# A minibinder on the helical face of holo-[acyl-carrier-protein] synthase

The binder covers a largely helical patch of holo-[acyl-carrier-protein] synthase from Spiroplasma, where aromatic side chains lie among charged residues and flanking loops. The 94-residue starting design meets it mainly through helices 1 and 4. All structures and binding effects described here are computed, and none has been measured.

Target sequence: MKNVGIDIIEINRMQLKPEFIKRYLSQEEWKEFQTLATEFSKKQFLASKWALKEAIYKALPSEHLVFDQINITENEYGQPTVKIKDYQISLSLSHNQTNVVAIAICH

Starting design and first lead: SLSDEALDQFLAIVPRAAADMSRAYNAGDRGGQEQTVEDFARDARRLLRQNMPPDLADRAVDALVRALRQSSSMSEDDRVDKIVRAFIRFQLDN

Predicted starting complex, target first:
Amino acid sequence: MKNVGIDIIEINRMQLKPEFIKRYLSQEEWKEFQTLATEFSKKQFLASKWALKEAIYKALPSEHLVFDQINITENEYGQPTVKIKDYQISLSLSHNQTNVVAIAICH
Amino acid sequence: SLSDEALDQFLAIVPRAAADMSRAYNAGDRGGQEQTVEDFARDARRLLRQNMPPDLADRAVDALVRALRQSSSMSEDDRVDKIVRAFIRFQLDN
Repeated sequence: MKNVGIDIIEINRMQLKPEFIKRYLSQEEWKEFQTLATEFSKKQFLASKWALKEAIYKALPSEHLVFDQINITENEYGQPTVKIKDYQISLSLSHNQTNVVAIAICH
Repeated sequence: SLSDEALDQFLAIVPRAAADMSRAYNAGDRGGQEQTVEDFARDARRLLRQNMPPDLADRAVDALVRALRQSSSMSEDDRVDKIVRAFIRFQLDN
């Protein structure tokens, strides 16, 4: 199915090197990342953003997306959201202590 | 995981390969494109074999070379992004 993307990430595999992180976080996400206190919360944040952006990329196969230009925010219901051109994209994220799973649906 | 020094060396190799591929692609130089791939594979293999088990390093180089070949017609910045994403994905999966 062309309009659906899914990705799973093991949280503890995320690396904390700023030069790598800045290649896939937006400026606003980078600022938020810098407010995080623990290694686990940092890795969970990174895994979440990577999984969401990878899912989005898979859902929009005709687009070449640059991850640091994708800014993931939350709507009033606490759901992750993104604005890319005129696409209507639904995002969902779930995690446990080990993994993050993300899905993106382009309508 | 790789040390900070190894990651710095990797982040120096990728932009160089991306620039070399841009030059070859824009000139219509298919031989130059193949030379760029060979040079990148050699440099990446040398770096990664010093920093991970040889079998794993060789598989990582294969993934990076695929990303470089698949990105040959992209802009230089998009090419770097695709290669770096391939490396991050490889580390996350292995």

## The loops around the patch and the binder's two contact helices

The M74L variant is compared with the current lead, and its predicted binding is equivalent. Either side chain in this binder loop rests against the target's His64, so the two hydrophobic residues seem interchangeable.

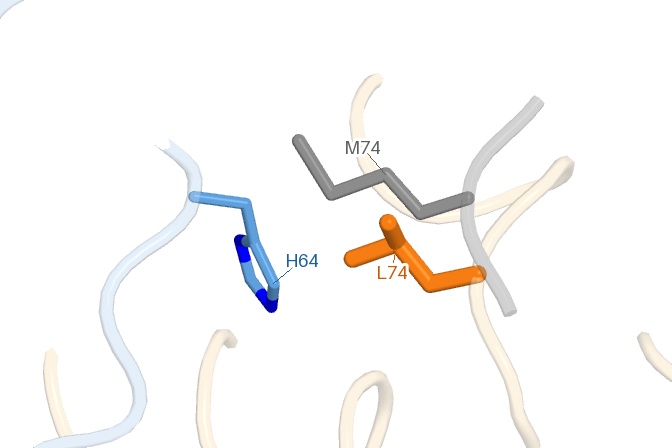
M74L beside target His64, with the old side chain gray, the new one orange and target residues blue. Only one of the repeated predictions is pictured each time, with dashes for its possible hydrogen bonds; the discussion ignores those that don't recur across predictions.

Between the current lead and the L92V variant, neither is predicted to bind better. At the end of helix 4, leucine touches target Ile9, Arg13, Met14 and Trp50. Valine packs only against Ile9, but new backbone hydrogen bonds from binder residues 92 and 93 to Arg13 may compensate.

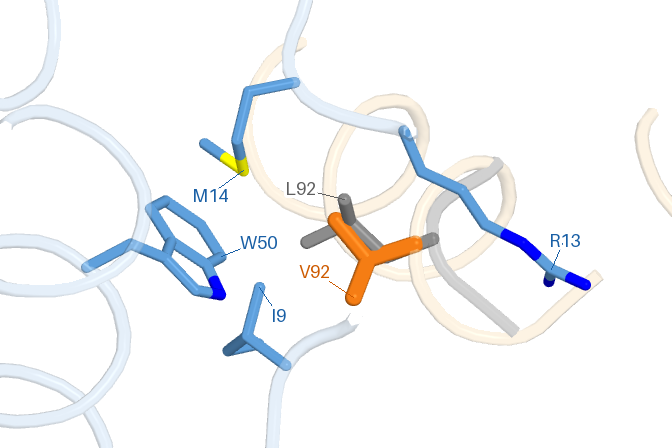
L92V with target Ile9, Arg13, Met14 and Trp50.

For D81Y, the predicted verdict is a loss. Asp81, on helix 4, only grazes target Arg23, Leu65, Val66 and Phe67. A ring may be too bulky there, though the variant cannot be placed reliably enough to tell.

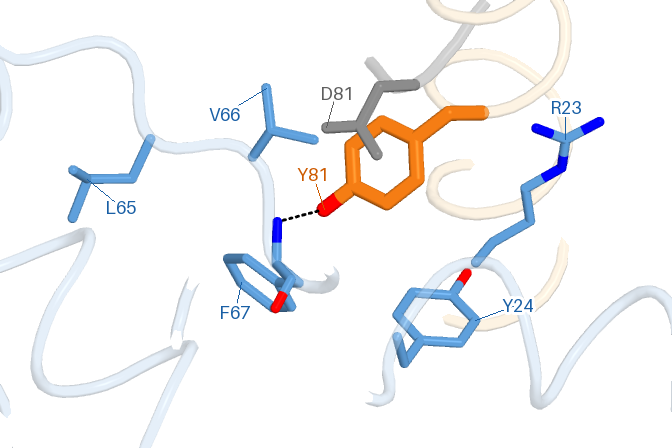
D81Y with target Arg23, Tyr24, Leu65, Val66 and Phe67.

Given D8M, the variant is expected to fall short of the current lead. Asp8, on helix 1, forms a salt bridge with target Lys17. The variant's binding arrangement is uncertain, but leaving that lysine without a polar partner is a plausible cost.

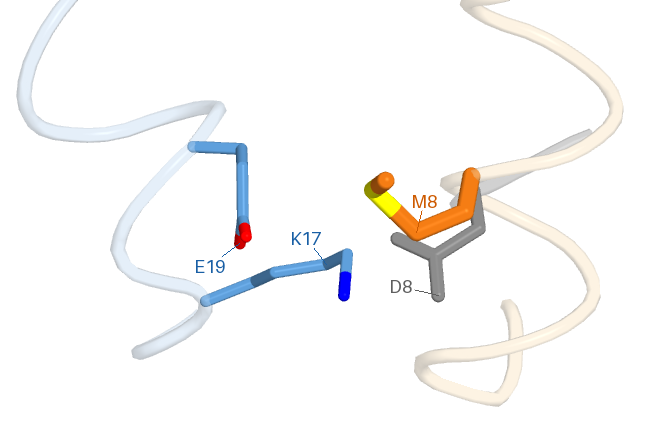
D8M laid onto the earlier design's pose, with target Lys17 and Glu19.

Set against the current lead, Q91N is judged equivalent in modelled binding. Both amides on helix 4 merely brush target Arg13 and Gln15, and losing a glancing contact with Phe20 seems to matter little.

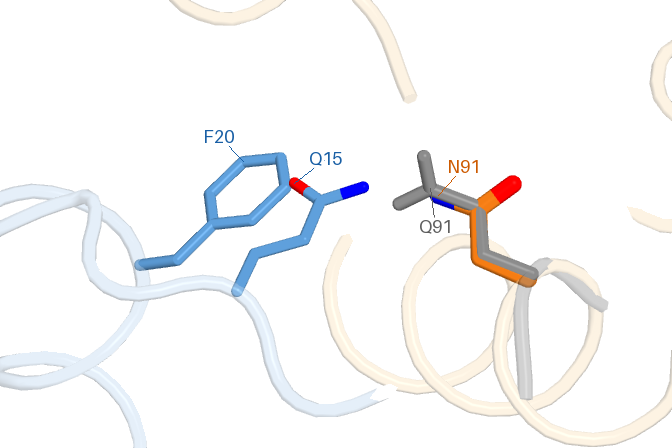
Q91N with target Gln15 and Phe20.

Of the current lead and the variant combining D81S and K82Y, the variant is predicted to be the far better binder. Two helix 4 positions that hardly reached the target now engage it. Ser81 hydrogen-bonds to target Arg23 and Asp68, while Tyr82 hydrogen-bonds to Tyr57 and His64 and lies against the histidine. Binder Asp77 also gains a salt bridge to Arg23, although contacts with target Ile9 and Arg13 are lost near the binder's C terminus. The new polar network probably explains the gain, but neither substitution can be credited alone. Both are carried forward.

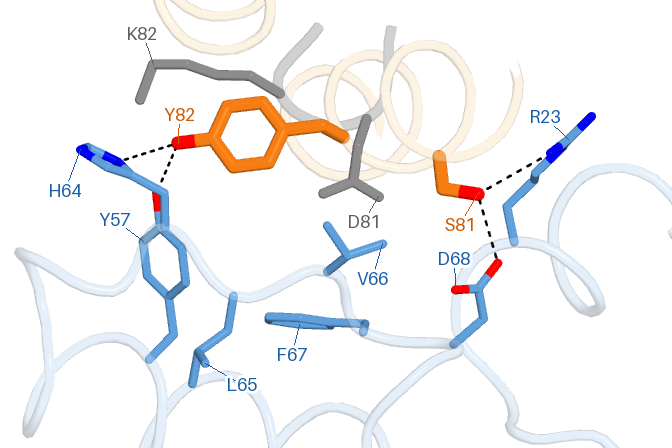
D81S and K82Y with target residues including Arg23, Tyr57, His64 and Asp68.

## Around the target's Arg13, Lys17 and Phe20

L92W comes out as a predicted loss. In the current lead, Leu92 touches target Arg13 and Trp50. Tryptophan reaches Ile9 and Met14 but gives up Trp50. Since valine lost that contact without penalty, excess bulk is the likelier cause.

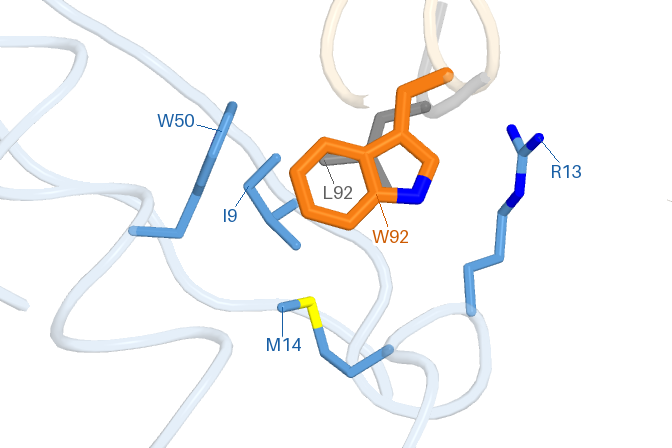
L92W with target Ile9, Arg13, Met14 and Trp50.

With L7D, the variant is expected to surpass the current lead, and the substitution is kept. On helix 1, aspartate lies against target Lys17 and Phe20 just as leucine did. The contacts alone do not explain the gain, but a negative charge near the lysine could be favorable even without a salt bridge.

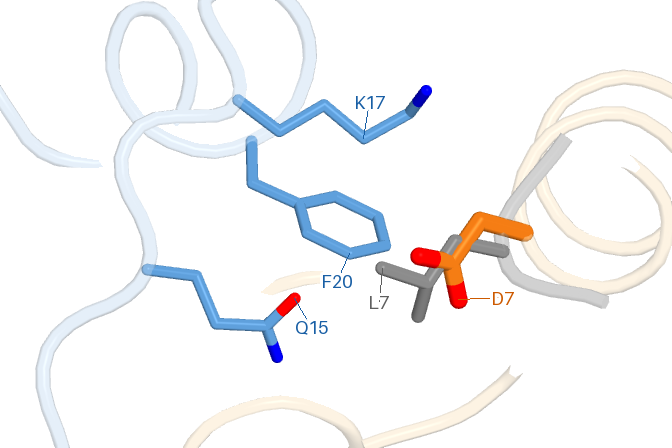
L7D with target Gln15, Lys17 and Phe20.

The L92D variant is weighed against the current lead, and its predicted binding is worse. Leucine's packing against target Arg13 and Trp50 dwindles to glancing contact, and its backbone hydrogen bond to Arg13 disappears. Binder Phe87 and Ile88 also leave target Phe20. A short, charged side chain seems poorly suited to this partly hydrophobic spot.

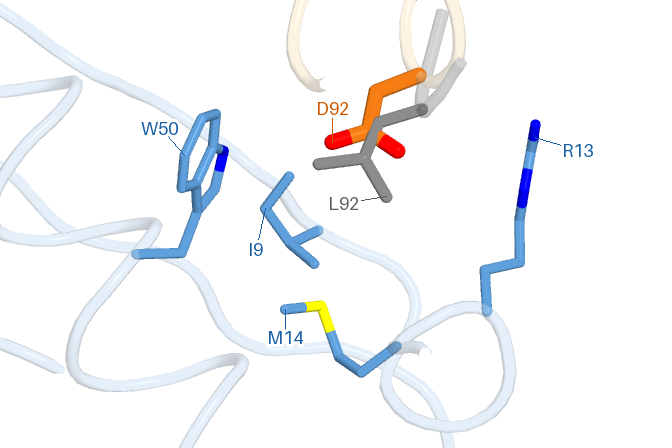
L92D with target Ile9, Arg13, Met14 and Trp50.

Between the current lead and the D7R variant, the lead is the better predicted binder by a wide margin. Arginine preserves the packing against target Lys17 and Phe20 but puts a positive charge beside the lysine. Attraction has probably become repulsion.

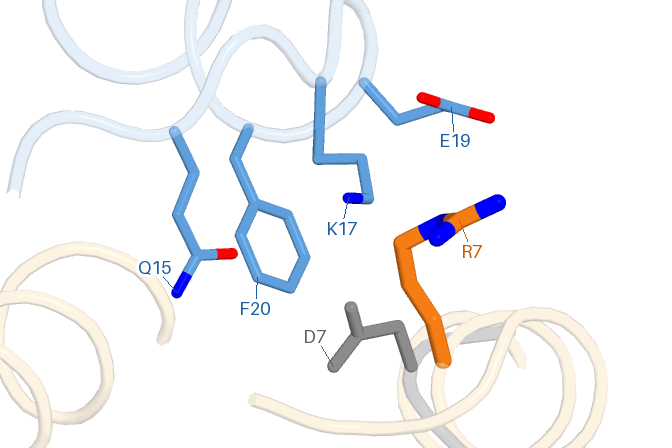
D7R with target Gln15, Lys17, Glu19 and Phe20.

For V84W with R89Y, the computed verdict is a large loss. On helix 4, Trp84 touches the same target residues as valine, Phe20 and Arg23. Tyr89 still lies against Trp50 and Glu54 but forfeits arginine's salt bridges to Glu54 and the target's own Asp7. Binder Phe87 also loses contact with Phe20. Crowding at 84, lost charge pairing at 89, or both could be responsible.

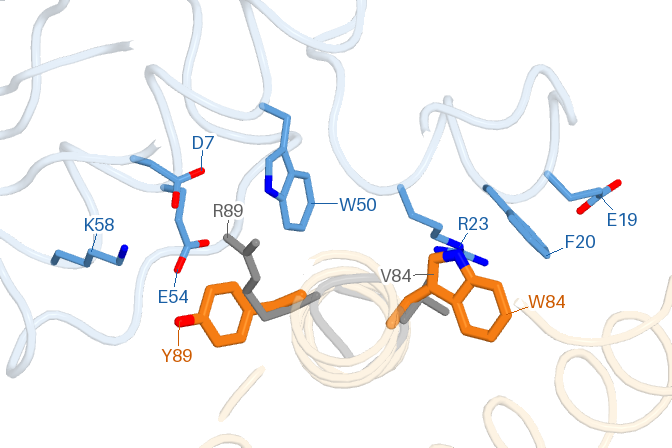
V84W and R89Y with target residues including Asp7, Phe20, Arg23, Trp50 and Glu54.

Given D7Y, the variant is expected to bind less well than the current lead. Tyrosine also contacts target Lys17 and Phe20. Both uncharged residues, leucine and tyrosine, trail aspartate, and arginine trails it badly, which suggests that charge matters more here than packing.

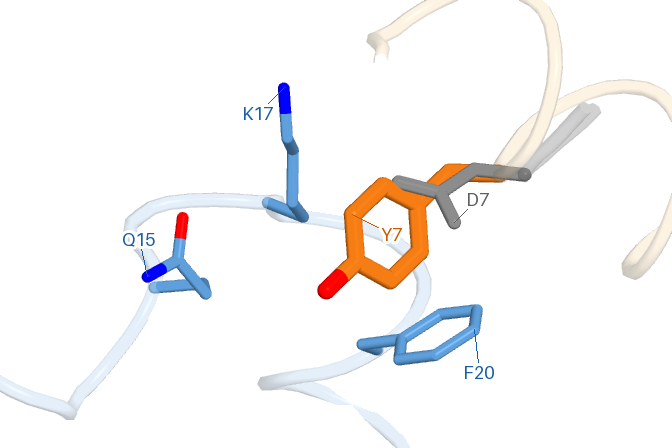
D7Y with target Gln15, Lys17 and Phe20.

Compared with the current lead, Q91W is judged worse in predicted binding. Residue 91 keeps the backbone hydrogen bond it now makes to target Arg13, but the indole adds no contact, and binder Ile88 loses target Phe20. The large ring may disturb neighboring packing.

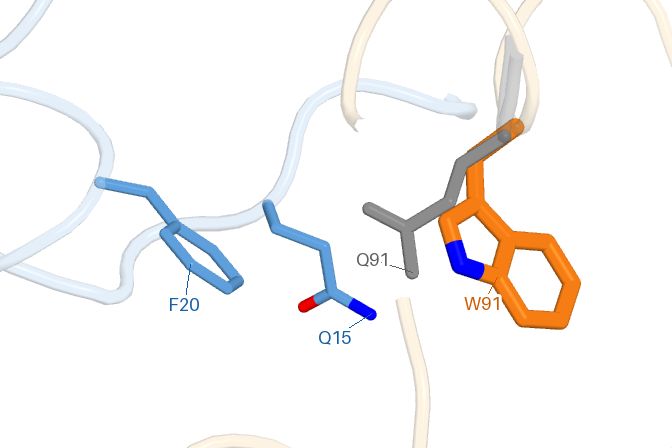
Q91W with target Gln15 and Phe20.

## The aromatic center and its polar borders

Of the current lead and the R85Q variant, the variant is predicted to bind better. Arg85, on helix 4, lies against target Trp50, Tyr57 and Phe67 and pairs with Glu54. Glutamine retains Trp50 and Phe67 and hydrogen-bonds to the backbone of Leu65 and Phe67. Meanwhile, binder Arg89 takes up the Tyr57 contact and no longer sits close to the like-charged target Lys58, though it loses its bridge to target Asp7. The amide's bonds to the backbone may help outweigh the lost charge pairs. R85Q is carried forward.

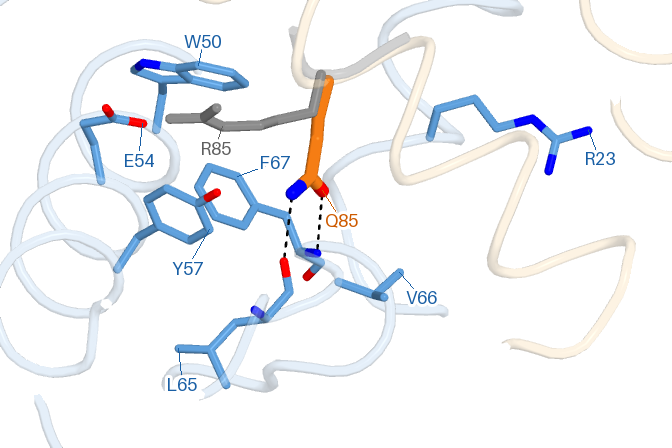
R85Q with target residues including Trp50, Glu54, Tyr57, Leu65 and Phe67.

D8A with I88M is computed to be neutral, so the lead stands. On helix 4, methionine covers target Phe20, Tyr24 and Trp50 as isoleucine did. Alanine gives up the salt bridge to target Lys17, but binder Asp7 takes it over and Leu2 adds a backbone hydrogen bond to the same lysine.

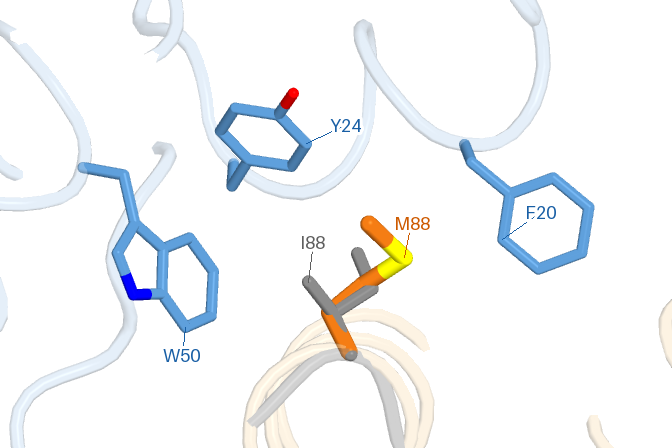
I88M with target Phe20, Tyr24 and Trp50.

With D8I, the variant is expected to equal the current lead. Isoleucine makes no lasting target contact, and binder Asp7 and Leu2 again engage target Lys17. This may explain the contrast with D8M, which was made when position 7 was a leucine and could not supply a replacement charge.

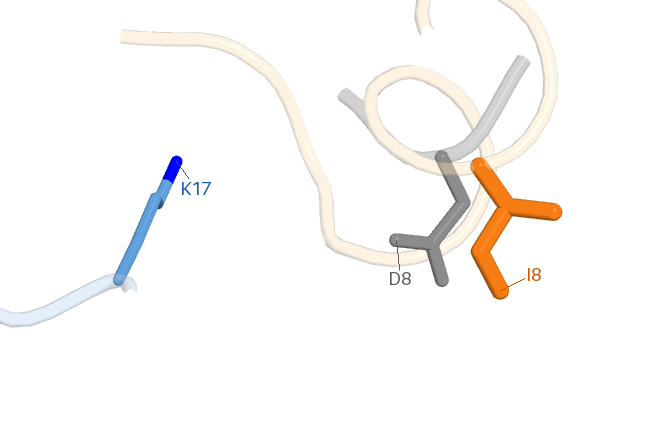
D8I with target Lys17.

The variant carrying D7T and D78S is set against the current lead, and its predicted binding is equivalent. Thr7 keeps the contact with target Phe20 and hydrogen-bonds to Lys17, which gains a backbone bond from binder Leu2 but loses its bridge to binder Asp8. On helix 4, Ser78 trades packing against target Val66 for a hydrogen bond to Gln69 and removes a negative charge near target Asp68. The substitutions may each be neutral or may offset one another. Neither is kept.

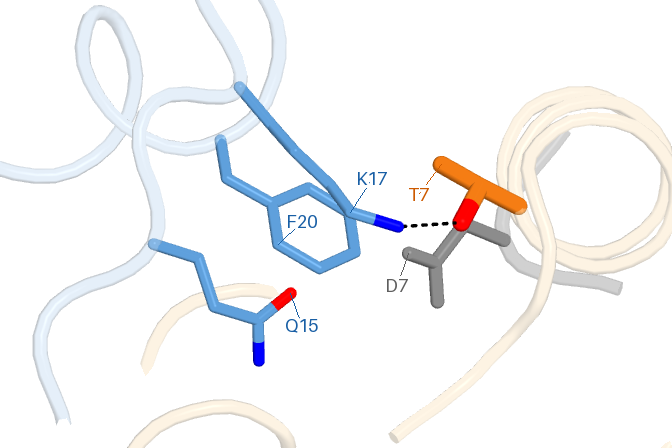
D7T with target Gln15, Lys17 and Phe20.

## The whole interface

The best design carries L7D, D81S, K82Y and R85Q. It is predicted to bind far better than the start, and its interface is modelled with confidence.

Final sequence: SLSDEADDQFLAIVPRAAADMSRAYNAGDRGGQEQTVEDFARDARRLLRQNMPPDLADRAVDALVRALRQSSSMSEDDRVSYIVQAFIRFQLDN

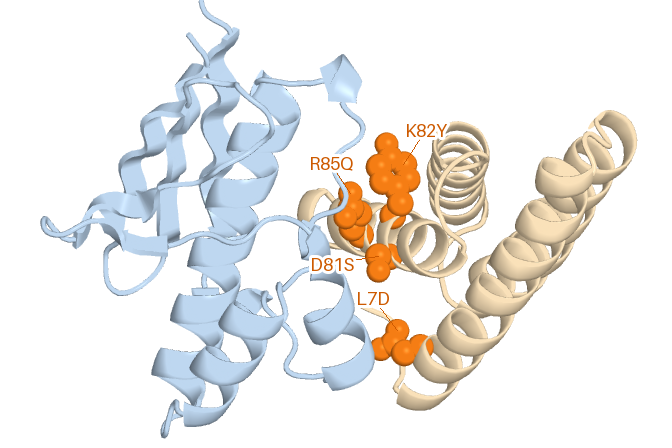
The final complex, with the target pale blue, the binder pale orange and side chains that differ from the start as orange spheres.

The predictions favor a hydrophobic core in which binder Phe10, Leu11, Val84, Phe87 and Ile88 cover target Phe20, with Ile88 extending to Tyr24 and Trp50. A modest aliphatic side chain, leucine or valine, suits binder position 92.

Around that core, they favor well-placed polar groups. On helix 4, these are serine at 81 together with tyrosine at 82, and glutamine at 85 reaching the target's backbone, while Arg89 retains its pairing with target Glu54. On helix 1, position 7 or 8 should offer target Lys17 an acidic or hydrogen-bonding partner, with aspartate the best single substitution tried at 7.

The predictions argue against a positive charge or tyrosine at binder position 7, tyrosine at 81, tryptophan at 91 or 92, aspartate at 92, and the combination of Trp84 with Tyr89. They also disfavor removing Asp8 unless another binder residue can take over its hold on the target's Lys17.